Substitutions in a minibinder against Actinomyces glutaredoxin

The starting design is a 65-residue helical minibinder that lays its first two helices against the target, a glutaredoxin from Actinomyces.

Target: MSGYTVTVFTKPDCQQCRMTTAMLDKVGVSYTAVPIEDYRSLMDVLWAMRLLTMPLVVVRDDGQTAASIGGRCAASWLDTATAYWGGFRPDSIRHWASVIQDSRGAEAAS

Starting design: NSERKMKLLDLFNSVVSDLIKEGYPGFDEEALLDILQSAAAAGDSYEETRAKLLQFKEDVKAANQ

Predicted starting complex, target first:
Amino acid sequence: MSGYTVTVFTKPDCQQCRMTTAMLDKVGVSYTAVPIEDYRSLMDVLWAMRLLTMPLVVVRDDGQTAASIGGRCAASWLDTATAYWGGFRPDSIRHWASVIQDSRGAEAAS
Amino acid sequence: NSERKMKLLDLFNSVVSDLIKEGYPGFDEEALLDILQSAAAAGDSYEETRAKLLQFKEDVKAANQ
Repeated sequence: MSGYTVTVFTKPDCQQCRMTTAMLDKVGVSYTAVPIEDYRSLMDVLWAMRLLTMPLVVVRDDGQTAASIGGRCAASWLDTATAYWGGFRPDSIRHWASVIQDSRGAEAAS
Repeated sequence: NSERKMKLLDLFNSVVSDLIKEGYPGFDEEALLDILQSAAAAGDSYEETRAKLLQFKEDVKAANQ
């Protein structure tokens, strides 16, 4: 595996969530979708950051998942991510698809 | 409180989704967020907040007629 994880925090009836997962599927990025309602400490952080537009997409390079939020400060979990954004951002999706694919090619060659 | 914030997050994102589905993806999202968080800070009820966000949605549609 490339060492990147992609987590998509979603809600029901969310147009941008559907657009995001559809594009991630199309460009071949593996991700885990989880409901934001299960992550209240993270939601409180997003409220303070004014980052309320769903989905929240988080890219990490350290193997941590959303399960790690319960065992540490949600603000630190988000701040230490490789990247994150809110809403449907095709520029961000294309960028990280390229980075993840390049990392897989380099890992396979080594 | 987190439960109230979650309900307001759901409301905010419902309005965003409606505007995108209805063909208005260029609306001022920051202005919509300001309305939400100002209403929350003012102690507005859920229904008062909802009315303000729905009014914003109608204002966006009217401006793009």

Helix 1 runs from the target's Arg40, Met43 and Asp44, past its Leu52 to Met54 loop, to its Gln15 and Gln16. Helix 2 covers the target's Trp47 and Arg50. Every structure and effect here is computed, not measured. Each mutant changes one binder residue and is compared with the incumbent, the best design so far.

Q: Is the Leu36 to Phe mutant predicted to retain less affinity than the starting design?

A: Yes, far less. Leu36 in helix 2 rests against the target's Trp47. Phe keeps that contact and reaches the target's Leu52, but binder Ser2 loses its hydrogen bond to target Asp44, and binder Leu9 shifts off target Met54. The larger ring may unsettle the surrounding fit.

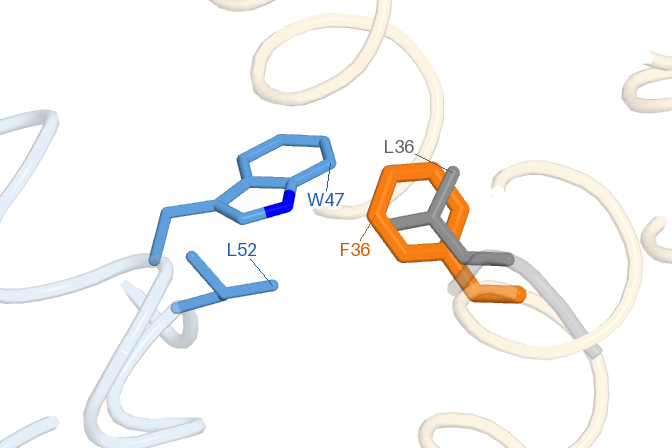
Leu36 to Phe beside target Trp47 and Leu52, with the old side chain gray, the new one orange and target residues blue. Throughout, dashed lines are the polar contacts of just the one model drawn; the description keeps to bonds found in a majority of the models.

Q: If Lys5 to Ile goes into the binder, is the modelled complex more or less stable?

A: Much less stable. Lys5 in helix 1 lies against the target's Met43 and Trp47 and forms a salt bridge with its Asp44. Ile cannot pair with that charge, a plausible cause, though the mutant cannot be placed reliably.

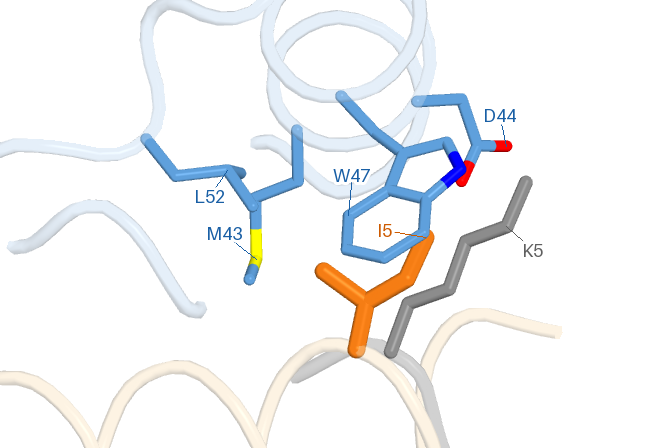
Lys5 to Ile, with target Met43, Asp44, Trp47 and Leu52.

Q: Is predicted binding gained or reduced with Val16 to Ile?

A: Gained, and this mutant becomes the incumbent. Val16 in helix 1 grazes the target's Gln16, while Ile also brushes its Thr53. Binder Ile20 gains contact with target Gln15, but some packing on target Arg40 and Trp47 disappears, so the contacts offer no clear explanation.

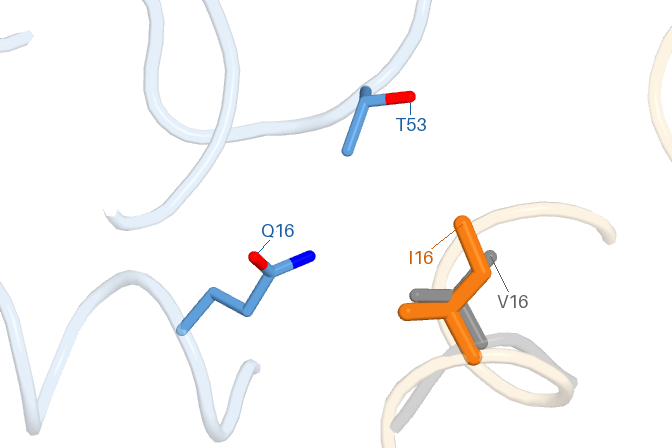
Val16 to Ile, with target Gln16 and Thr53.

Q: Lys21 to His: keep or toss, for predicted binding?

A: Either; it is about the same, and the incumbent stays. Lys21 in helix 1 touches the target's Gln15 but sits near its positively charged Arg18. His makes no lasting contact, so lost packing and relieved repulsion may cancel.

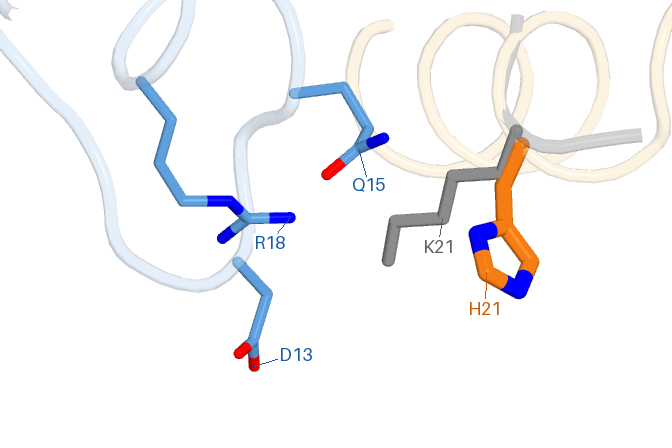
Lys21 to His, with target Asp13, Gln15 and Arg18.

Q: Does the Phe12 to Ile mutant retain less predicted affinity than the incumbent?

A: Yes, far less. Phe12, midway along helix 1, presses against the target's Leu52 and Thr53. Ile has no consistent contact, and the binder sits differently, suggesting that the ring's reach helps set its position.

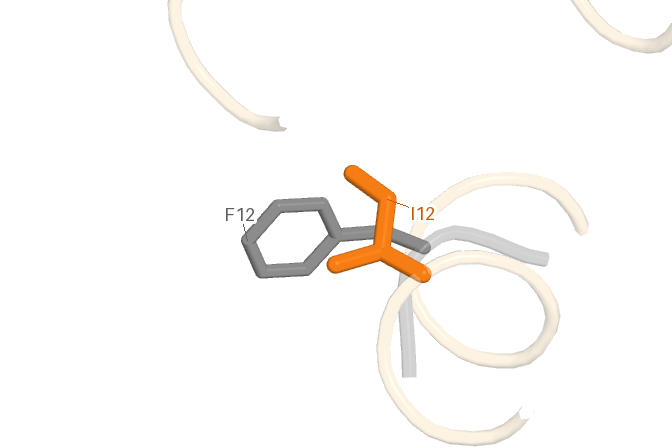
Phe12 to Ile, with the old binder laid onto the new pose and no target residue near enough to draw.

Q: With Ser17 to Tyr, is the complex expected to be more or less stable?

A: Much less stable. Ser17 in helix 1 hydrogen-bonds to the backbone of the target's Gln15. Tyr only leans on that residue, and binder Ile20 and Lys21 lose touch with it. A new salt bridge from binder Asp10 to target Lys11 apparently cannot compensate.

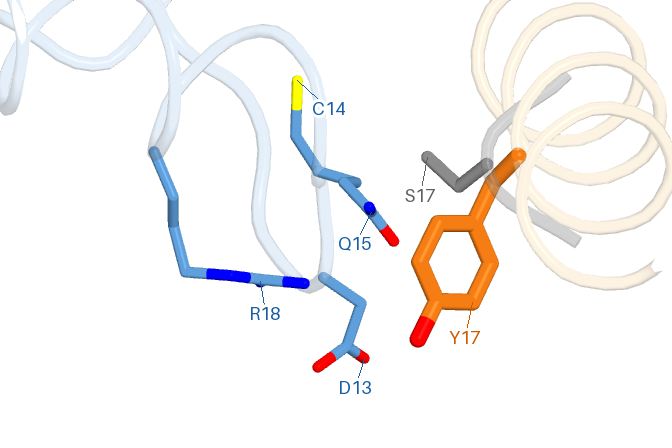
Ser17 to Tyr, with target Asp13, Cys14, Gln15 and Arg18.

Q: Is computed binding gained or reduced with Leu33 to Phe?

A: Reduced. Both side chains reach from helix 2 to the target's Arg50 and Leu52, but with Phe, binder Gln37 loses its hydrogen bond to the backbone of target Trp47. The extra bulk may displace this neighbour.

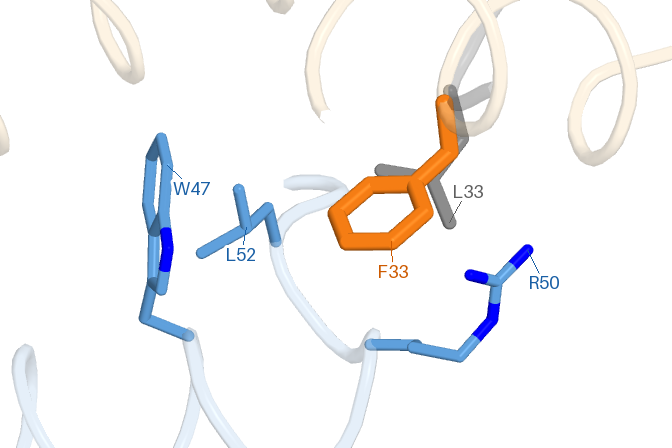
Leu33 to Phe, with target Trp47, Arg50 and Leu52.

Q: Glu29 to Asp: keep or toss?

A: Either. Predicted binding is essentially unaffected, and Glu stays. Glu29 in helix 2 touches and hydrogen-bonds to the target's Thr53. The shorter Asp loses this contact, which therefore seems to contribute little.

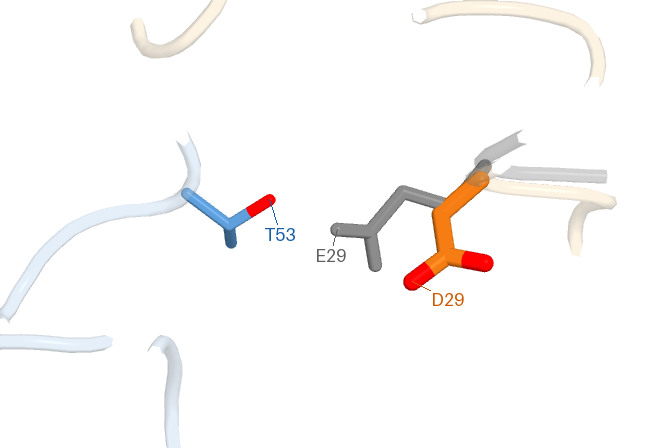
Glu29 to Asp, with target Thr53.

Q: Is the Gln37 to Lys mutant expected to hold less affinity than the incumbent?

A: Yes, far less. Gln37 in helix 2 hydrogen-bonds to the target's Trp47 backbone and to its Arg50. The mutant's placement is uncertain. An amide can both donate and accept hydrogen bonds, whereas Lys only donates and may repel the arginine.

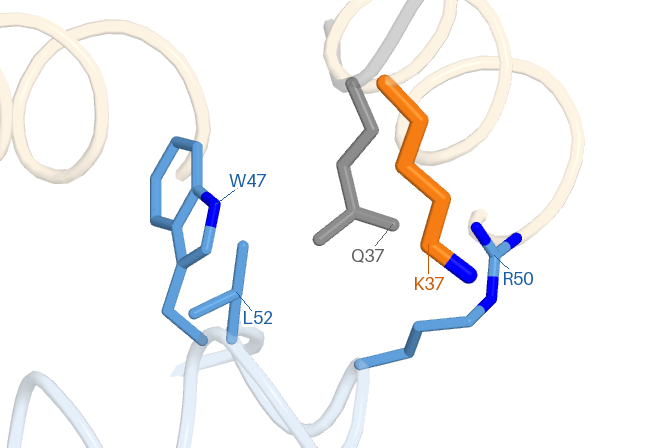
Gln37 to Lys, laid onto the earlier pose, with target Trp47, Arg50 and Leu52.

Q: If Ser17 to Leu goes in, is the modelled complex more or less stable?

A: Much less stable. Leu has no hydroxyl to replace serine's hydrogen bond to the target's Gln15 backbone. That loss and the added bulk are likely causes, though no dependable arrangement emerges.

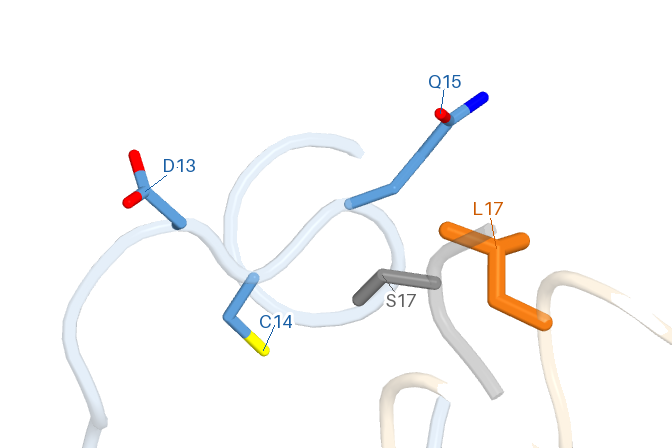
Ser17 to Leu, with target Asp13, Cys14 and Gln15.

Q: Is predicted binding gained or reduced with Gln55 to Arg?

A: Gained, so Arg55 joins Ile16 in the incumbent. Neither Gln nor Arg at this helix 3 position keeps contact with the target, leaving the improvement unexplained.

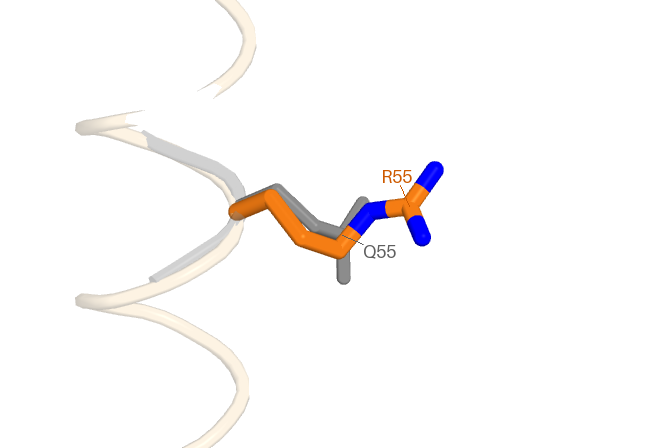
Gln55 to Arg, with no target residue near enough to draw.

Q: Ser17 to Arg: keep or toss?

A: Toss; predicted binding worsens sharply. In this incumbent, Ser17 hydrogen-bonds to the target's backbone at Asp13 and Gln15. The Arg mutant cannot be positioned with confidence. Aromatic, aliphatic and charged replacements all fare badly, suggesting a tight space suited to a small polar side chain.

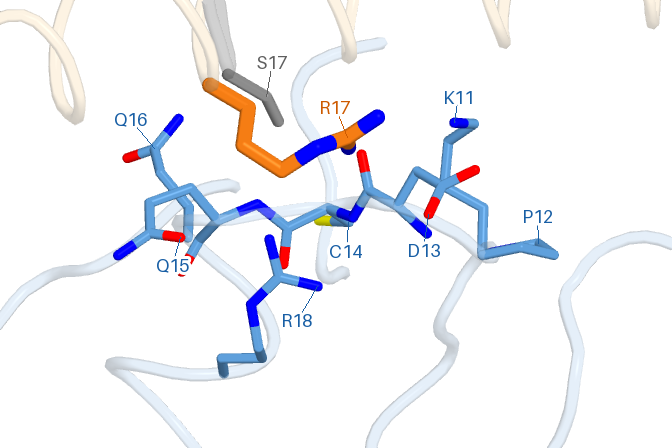
Ser17 to Arg, laid onto the earlier pose, with target Lys11 through Gln16 and Arg18.

Q: Does the Ile16 to Ser mutant retain less computed affinity than the incumbent?

A: No, about the same, and Ile stays. Ile16 only skims the target's Gln16 and Thr53, and Ser holds no contact. This argues against hydrophobic packing as the reason Ile outperforms Val.

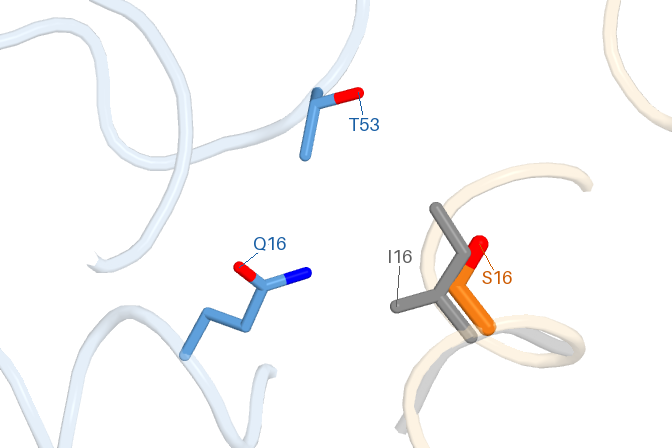
Ile16 to Ser, with target Gln16 and Thr53.

Q: With Ile16 to Tyr, is the predicted complex more or less stable?

A: Much less stable. Ile sits lightly beside the target's Gln16 and Thr53, while the Tyr mutant has no trustworthy placement. Since Val, Ile and Ser all fit, the ring is probably too large.

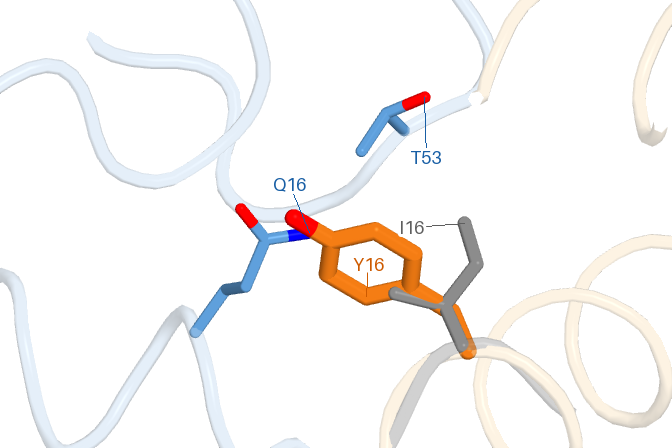
Ile16 to Tyr, laid onto the earlier pose, with target Gln16 and Thr53.

Q: Is modelled binding gained or reduced with Asn13 to Leu?

A: Greatly reduced. Asn13 in helix 1 nestles against the target's Lys11 and Met54 and hydrogen-bonds to its backbone at Leu52 and Met54. The mutant's position is unresolved, but Leu, similar in size and nonpolar, would probably leave those backbone groups without a partner.

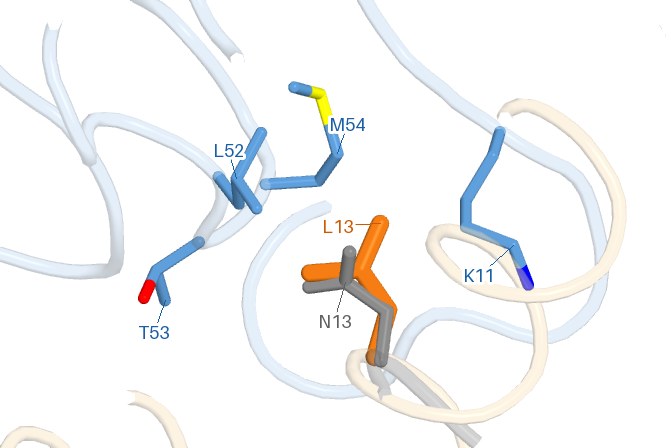
Asn13 to Leu, laid onto the earlier pose, with target Lys11, Leu52, Thr53 and Met54.

Q: Ser2 to Val: keep or toss?

A: Keep; predicted binding improves, and Val2 enters the incumbent. Ser2, at the start of helix 1, only brushes the target's Arg40, Met43 and Asp44. Val settles against the first two, and binder Leu9 also meets target Met43, plausibly extending a nonpolar patch. Binder Lys21 is also no longer close to target Arg18.

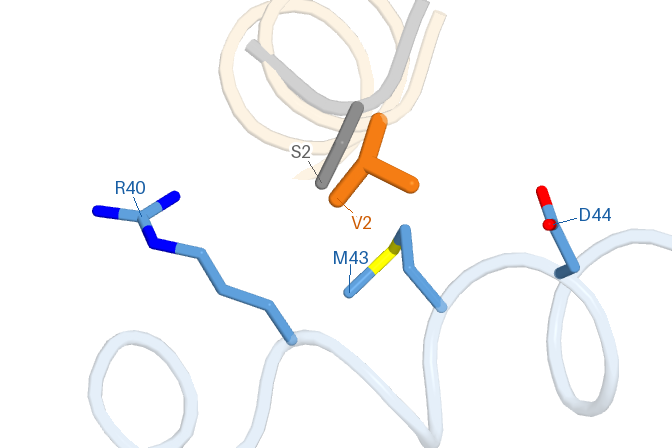
Ser2 to Val, with target Arg40, Met43 and Asp44.

Q: Is the Leu33 to Arg mutant predicted to retain less affinity than the incumbent?

A: Yes, it retains less. Leu33 lies against the target's Arg50 and Leu52. Arg adds hydrogen bonds to the target's Arg50 backbone and Thr53, but loses its Leu52 contact and puts two positive charges together. Taken with Phe, this suggests a preference for a medium-sized nonpolar side chain.

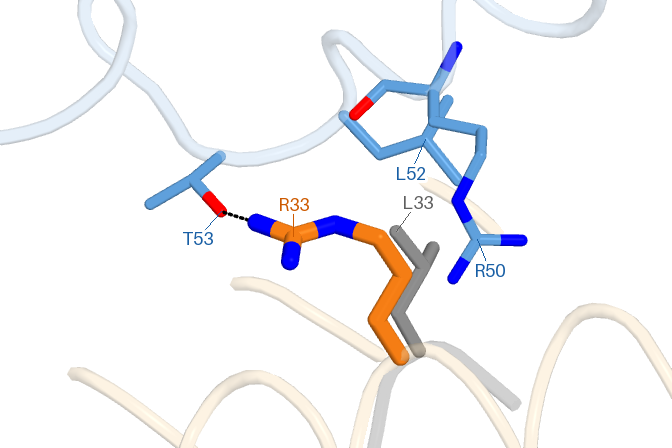
Leu33 to Arg, with target Arg50, Leu52 and Thr53.

The best design overall carries three substitutions: Ser2 to Val, Val16 to Ile and Gln55 to Arg. It is predicted to bind far better than the start, and its interface is modelled with confidence.

Final design: NVERKMKLLDLFNSVISDLIKEGYPGFDEEALLDILQSAAAAGDSYEETRAKLLRFKEDVKAANQ

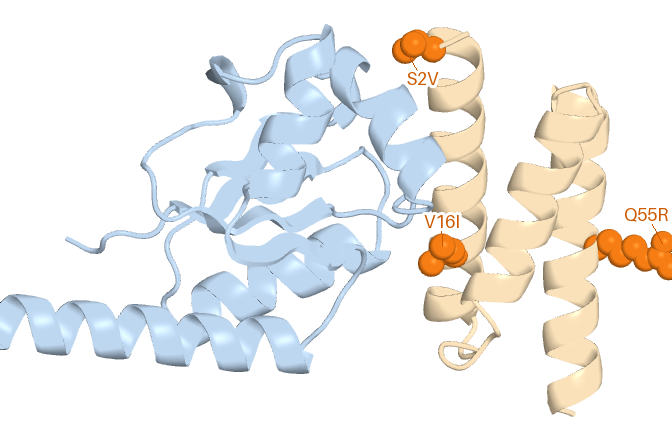
The whole final complex, with the target pale blue, the binder pale orange and side chains that differ from the start as orange spheres.

The predictions favor a binder that meets this target's backbone with well-fitted polar groups: amides at Asn13 and Gln37, and a small hydroxyl at Ser17. They also favor aromatic Phe12 against the target's Leu52 and Thr53, Lys5 paired with its Asp44, and medium-sized Leu33 and Leu36 around its Trp47, Arg50 and Leu52. A small nonpolar residue at binder position 2 helps beside the target's Met43, while binder Ile16 and Arg55 help for unclear reasons.

Binder positions 21 and 29 tolerate the substitutions tried. The predictions disfavor bulky replacements at binder positions 16, 17, 33 and 36, positive charge at 33 or 37, and giving up the ring at 12, the salt bridge at 5 or the hydrogen bonds from 13, 17 and 37 to the target's backbone.